The target was a DUF1579 domain-containing protein from Bryopsida, possibly a single domain of it.

Target sequence: MGCNCSKTPPPEEFRKAVGTWRGTNSEGATVTFVLFSEGSFYYARESGSTKVSYQGPINKWSGGNFDSKPCCFCSWHFELDKPVDGPDGLTMEVNGVRLNYAGIPSVIA

Starting minibinder sequence: GAEISFTIVLDSEEDARELAEEAFGVKPKPVPPAAAPRKKNGIVYARPNKKSGMKAYIEVIPKKAKSKEAVKKSKEFKEFAAWARAQNQ

Modelled complex:
Amino acid sequence: MGCNCSKTPPPEEFRKAVGTWRGTNSEGATVTFVLFSEGSFYYARESGSTKVSYQGPINKWSGGNFDSKPCCFCSWHFELDKPVDGPDGLTMEVNGVRLNYAGIPSVIA
Amino acid sequence: GAEISFTIVLDSEEDARELAEEAFGVKPKPVPPAAAPRKKNGIVYARPNKKSGMKAYIEVIPKKAKSKEAVKKSKEFKEFAAWARAQNQ
């Protein structure tokens, strides 16, 4: 079994990435990403009347990229760039989708 | 632990139950919304527990919706179902 339940907190240079991030992808779907300081994440994609969401531990970081493998045949990979200030607040790309900072981690996850 | 969820707007309880069974590959377990790990606004089905440590849920909002068939073909549903069924091994 290749399952890994360990949580690895974000590296120091990604402390500003902790929190809730929301935006719209190129297909018009609403994307929500939440990074928790203890090393877990929530990710959701919502389009029309459907929504799929994931939550799990972050096992390993490589810069702003992380992996989660909570089960033998399941893995999640996310690529974050560093948050940047803009005219409408902080933004960060997650897997190529530009998201806006939306506040403290929430119970949406 | 890890969790995957699918939320859909459907106005047929029978269709919702059928979708959940299709996605899980096993008979779904109804769950009171208060018992779900997060606040839910609709009918909740769970895949029966396994020792794997990953949980799968479907939330159904009982409102006017797309057809069951359209949901089955959606990218989001197929993605969820693949993940949910992976835990049956």
């Amino acid at each position: 079994m290749g399952c890994n339940c360990s949580k690895t907190p974000p590296p120091e240079e990604f402390r500003k990435a902790v929190g809730t991030w929301r935006g719209t992808n190129s297909e018009g779907a609403t994307v929500t990403f939440v990074l928790f300081s203890e090393g877990s994440f929530y990710y959701a994609r919502e389009s029309g009347s459907t929504k799929v969401s994931y939550q799990g531990p972050i096992n390993k970081w490589s810069g702003g990229n992380f992996d989660s493998k909570p089960c033998c045949f399941c893995s999640w990979h996310f690529e974050l760039d560093k948050p940047v200030d803009g005219p409408d607040g902080l933004t960060m790309e997650v897997n190529g989708v530009r998201l806006n900072y939306a506040g403290i981690p929430s119970v949406i996850a | 632990g890890a969790e995957i969820s699918f939320t859909i707007v459907l106005d047929s309880e029978e269709d919702a139950r059928e979708l959940a069974e299709e996605a899980f590959g096993v008979k779904p377990k109804p769950v009171p919304p208060a018992a779900a790990p997060r606040k839910k606004n609709g009918i909740v089905y769970a895949r029966p527990n396994k020792k794997s440590g990953m949980k799968a849920y479907i939330e159904v909002i009982p409102k006017k919706a797309k057809s069951k068939e359209a949901v089955k073909k959606s990218k989001e549903f197929k993605e969820f179902a693949a993940w949910a069924r992976a835990q049956n091994q």

All structures and effects described here were computed rather than measured, with each effect resting on a prediction of the interface.

The first step, W83M, was predicted to be beneficial. In the binder's third helix, Trp83 had rested against target Tyr54, Cys74, Ser75 and Trp76, whereas methionine kept only the aromatic partners. Elsewhere, binder Ile4 gained contact with target Trp76, binder Phe6 with target Lys51, and binder Met54 with target Cys74. The slimmer, flexible side chain may have let these neighbors settle closer. This variant became the current lead.

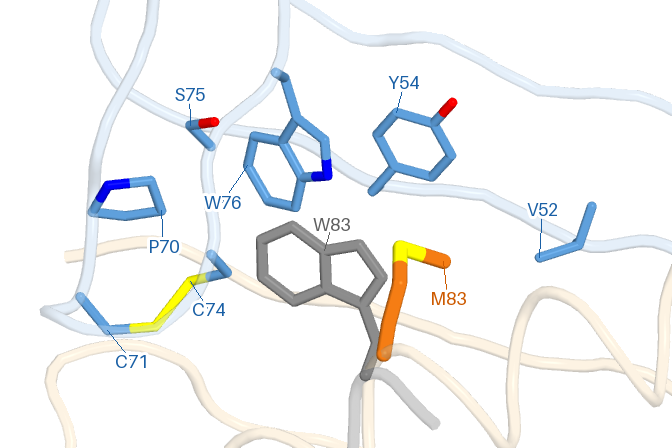
W83M near target Tyr54, Cys74 and Trp76, with the old side chain in gray, the new one in orange and target residues in blue. The close-ups each come from a single predicted structure, whose polar contacts are dashed; some don't hold up in repeat predictions, and the text doesn't count them.

Combining A2S, E3R, E76R and E79Q had a strongly negative predicted effect, and no reliable complex was obtained. In the current lead, binder Glu76 and Glu79, both on the third helix, formed salt bridges with target Arg45. Removing these acids and introducing a like charge plausibly disfavored binding, although the substitutions in the first strand could also have contributed.

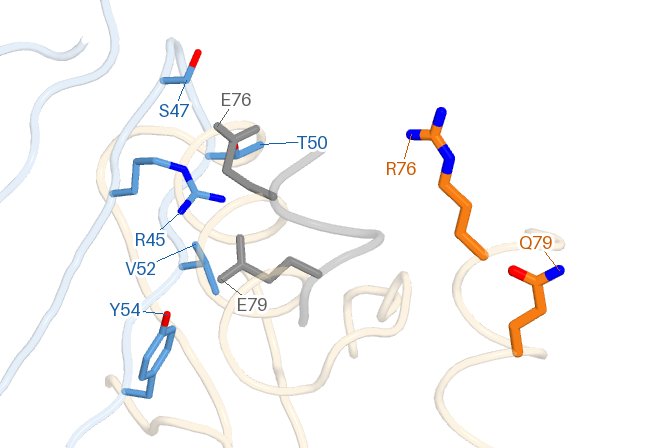
E76R and E79Q laid onto the earlier design's pose, near target Arg45, Ser47, Val52 and Tyr54.

The step comprising I4T, V9L and R38V was expected to give a weaker binder. Ile4, in the binder's first strand, had lain against target Tyr54 and Trp76; threonine instead hydrogen-bonded to the backbone of target Ser53. Binder Leu9 preserved the contacts with target Ser49, while loop residue 38 lost its hold on target Gln55 and Val107. Reduced nonpolar cover of the aromatic rings was a plausible, though not isolated, cause.

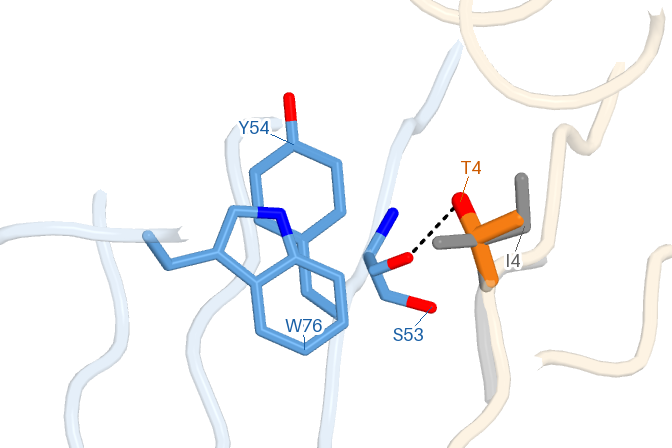
I4T with target Ser53, Tyr54 and Trp76.

A2E, F6W and E79L together were predicted to be highly deleterious, leaving the binding mode uncertain. Binder Phe6 had fitted against target Thr50, Lys51 and Val52, where tryptophan may have been too large. Leucine at binder position 79 could supply neither the salt bridge to target Arg45 nor the hydrogen bond to target Tyr54, and A2E put a charge beside nonpolar target Pro70 and Trp76.

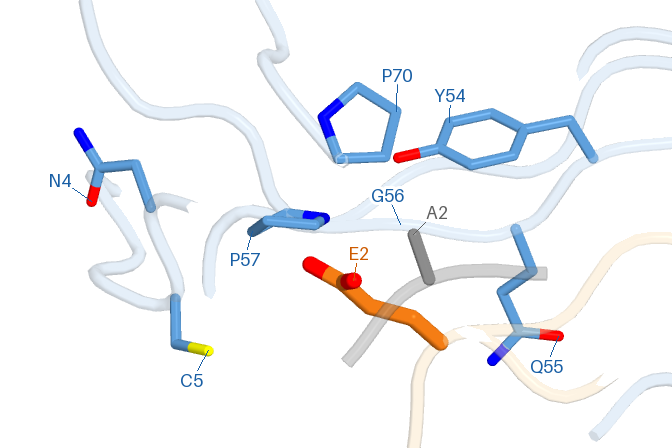
A2E near target Gln55, Pro57 and Pro70.

On its own, E3K was predicted to be neutral and was not retained. Like the glutamate, binder Lys3 paired its backbone with target Gln55 and lay against that residue, although binder Phe6 lost contact with target Lys51. Tolerance of a charge reversal suggested that this position acted mainly through its backbone.

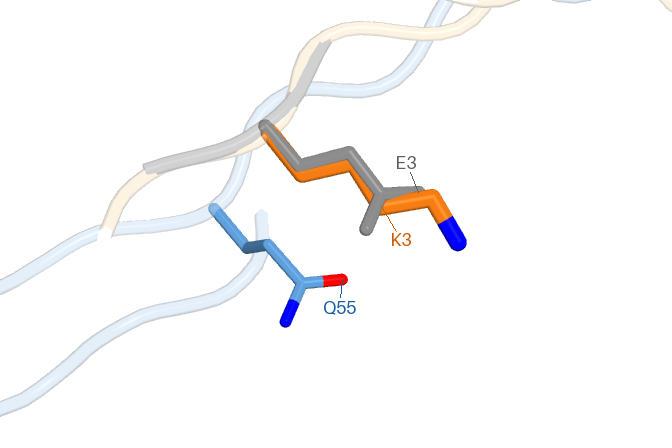
E3K beside target Gln55.

The predicted effect of E3S was likewise negligible. Binder Ser3 maintained backbone pairing with target Gln55 and replaced the packing there with a hydrogen bond, while binder Ala2 lost contact with target Trp76. The current lead was unchanged.

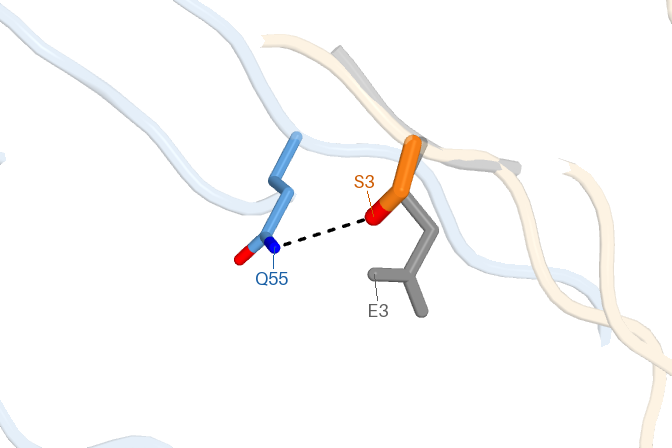
E3S beside target Gln55.

A variant carrying A2R, I4H, R38L and E76Q was expected to be a much weaker binder and could not be placed with confidence. Binder Ala2 and Ile4, which had covered target Pro70, Tyr54 and Trp76, became larger and polar. The substitutions also removed the groups through which binder Arg38 hydrogen-bonded to target Gln55 and binder Glu76 paired with target Arg45. These effects could not be separated.

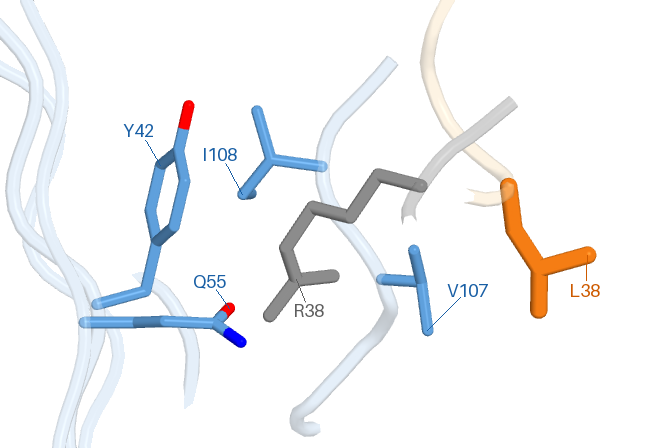
R38L laid onto the earlier design's pose, near target Tyr42, Gln55, Val107 and Ile108.

The next step, A2P, was predicted to be neutral and was not adopted. At the start of the binder's first strand, proline still touched target Pro70 but no longer target Trp76. Binder Met54 gained contact with target Pro70, and binder Ile8 lost contact with target Thr50. Another compact, nonpolar residue thus appeared acceptable at position 2.

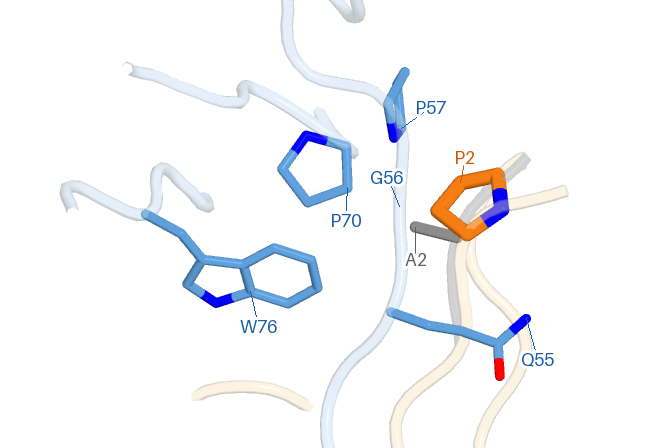
A2P near target Pro57, Pro70 and Trp76.

For A2E, E3D and S5A, the predicted effect was strongly negative. Binder Glu2 lay against target Pro57 and Pro70 rather than Pro70 and Trp76. Binder Asp3 and Ala5 kept their backbone bonds to target Gln55 and Ser53, and binder Gly1 added one to target Gln55. The contacts did not explain so large a decline. An acid between prolines, or aspartate's low strand propensity, may have contributed.

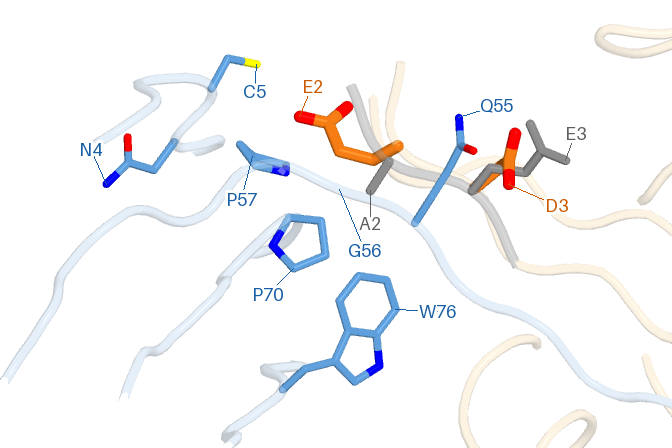
A2E and E3D near target Gln55, Pro57, Pro70 and Trp76.

Introducing E3S, V9A, K75P and M83W was predicted to be deleterious. Binder Ala9 lost its backbone bond to target Ser49, and proline, which tends to disrupt helices, abolished the salt bridge from binder position 75 to target Glu27. With tryptophan back at position 83, binder Ile4 and Met54 lost their respective contacts with target Trp76 and Cys74, reversing gains from the first step. E3S had been neutral alone, so the other substitutions were the likelier causes.

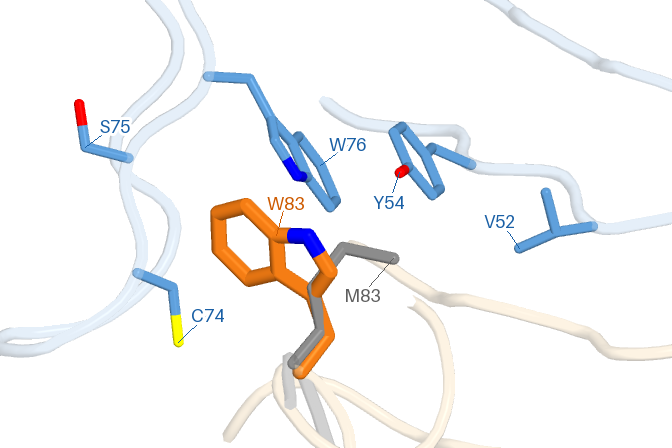
M83W near target Tyr54, Cys74, Ser75 and Trp76.

G53V, K75R and E76Y were expected to yield a far weaker binder, for which no dependable pose emerged. Binder Gly53, in a loop, had only grazed target Pro70, and arginine at binder position 75 could in principle still pair with target Glu27. Tyrosine at binder position 76, however, added bulk beside target Val52 and removed the charge facing target Arg45, making it a plausible contributor.

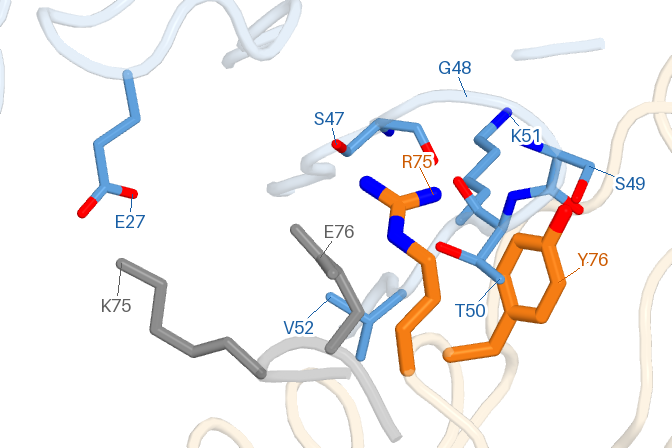
E76Y and K75R laid onto the earlier design's pose, near target Glu27, Ser47, Thr50 and Val52.

The predicted effect of I8F, E76Q, E79Q and M83F was negative. Binder Gln76 still touched target Val52 and binder Gln79 hydrogen-bonded to target Arg45 and Tyr54, but the salt bridges were gone, suggesting that neutral amides could not replace the acids. Other changes confounded this reading. Binder Phe8 made only marginal contact with target Ser49 and Thr50, binder Val9 lost its backbone bond to target Ser49, and the bulkier binder Phe83 added contact with target Cys74.

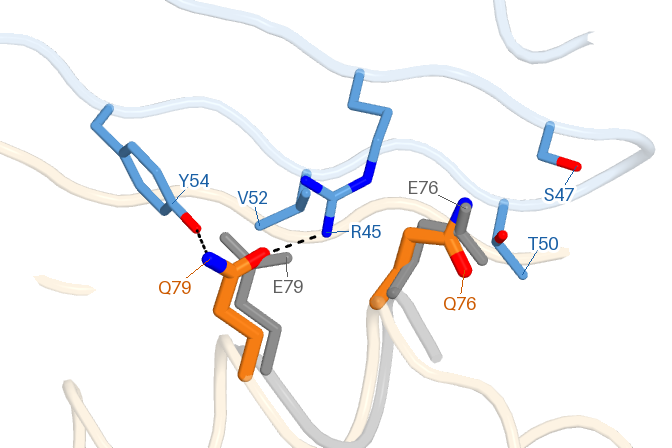
E76Q and E79Q near target Arg45, Val52 and Tyr54.

The combination of S5M, R38E, A65G and K66A was predicted to be beneficial. Binder Met5 retained backbone pairing with target Ser53, and binder loop positions 65 and 66 remained at the fringe of target Ser49. Binder Glu38 gave up the arginine's contacts with target Gln55 and Val107, which were apparently dispensable, and binder Glu3 no longer packed against target Gln55. The contacts did not account for the gain. All four substitutions were carried into the current lead.

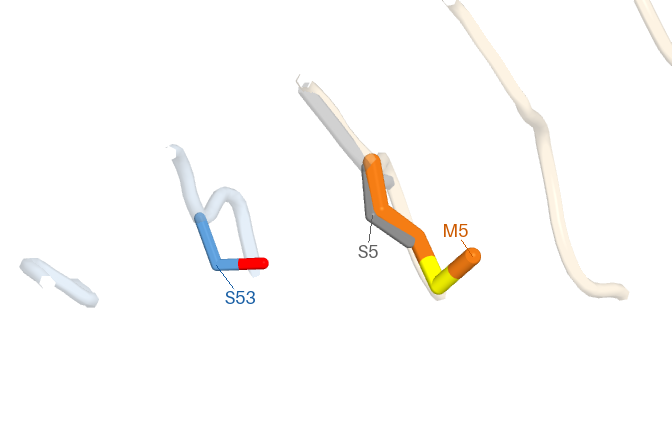
S5M beside target Ser53.

Tested again in this background, E3S was predicted to be neutral and was not kept. Binder position 3 stayed paired with the backbone of target Gln55, and a new hydrogen bond between binder Glu38 and target Ser53 brought no evident advantage.

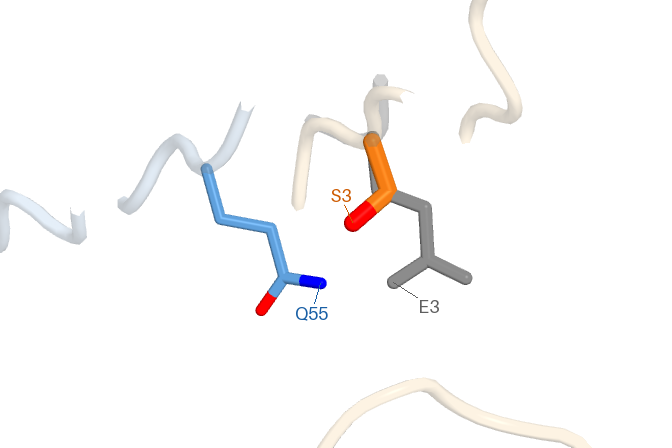
E3S and the neighboring target residue Gln55.

With I8A, V9R and I58V, the design was expected to be a stronger binder. Binder Arg9 preserved the backbone bond and packing with target Ser49, and binder position 58, in the third strand, stayed away from the target. Shortening binder Ile8 largely removed its contact with target Thr50, which binder Val71 and Ser74 now touched instead. Binder Glu76 gained a hydrogen bond to target Ser47, while binder Phe6 lost contact with target Val52. The smaller residue at position 8 may have let the helices approach, although no substitution was isolated. This variant became the current lead.

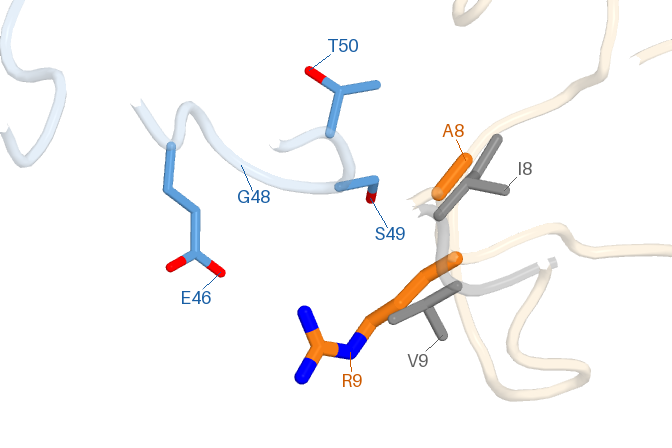
V9R and I8A near target Glu46, Gly48, Ser49 and Thr50.

The reversion M5S had a neutral predicted effect and was not retained. Backbone pairing with target Ser53 persisted, and binder Glu3 again lay against target Gln55. Methionine at binder position 5 was therefore unlikely to have driven the earlier gain.

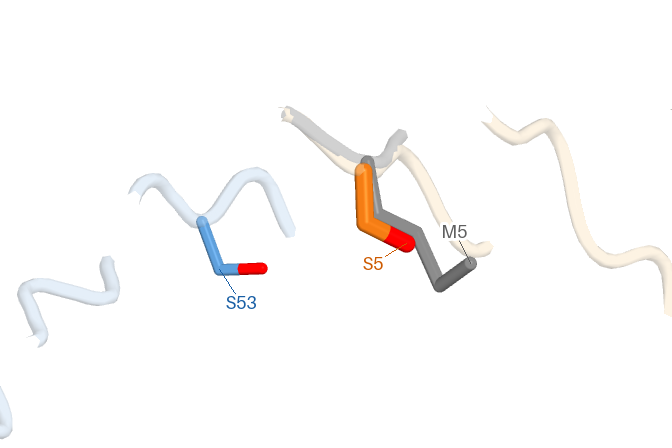
M5S beside target Ser53.

The best design carried S5M, I8A, V9R, R38E, I58V, A65G, K66A and W83M. It had a confidently modelled interface and was predicted to be a much stronger binder than the starting design.

Final sequence: GAEIMFTARLDSEEDARELAEEAFGVKPKPVPPAAAPEKKNGIVYARPNKKSGMKAYVEVIPKKGASKEAVKKSKEFKEFAAMARAQNQ

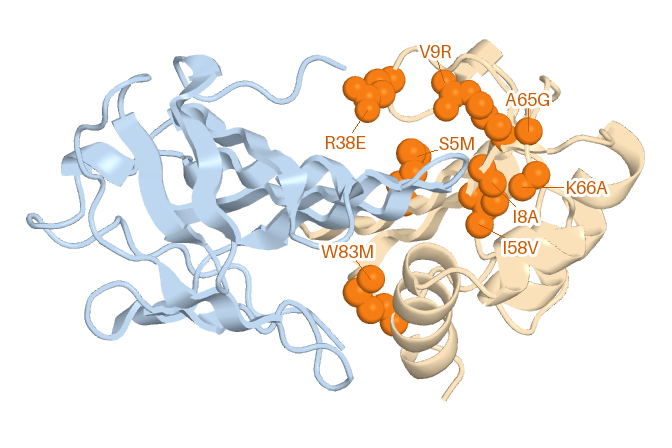
The whole final complex, with the target in pale blue, the binder in pale orange and side chains differing from the start as orange spheres.

Overall, the predictions favored a binder strand whose positions 3, 5, 7 and 9 paired through the backbone with target Gln55, Ser53, Lys51 and Ser49, with some freedom of side chain at positions 3, 5 and 9. Nonpolar residues on the strand's other face completed the fit: alanine or proline at position 2 by target Pro70, isoleucine at position 4 against target Tyr54 and Trp76, and phenylalanine at position 6 against target Thr50 and Lys51. Alanine at position 8 was compatible with helix contact at target Thr50.

On the binder's third helix, the predictions favored methionine over tryptophan at position 83, glutamates at positions 76 and 79 facing target Arg45, and lysine at position 75 facing target Glu27. Features to avoid were loss of either glutamate, polar or charged residues at positions 2 and 4, added bulk at positions 6 and 8, and proline at position 75. These were all tested only in combinations, so their individual costs remained uncertain.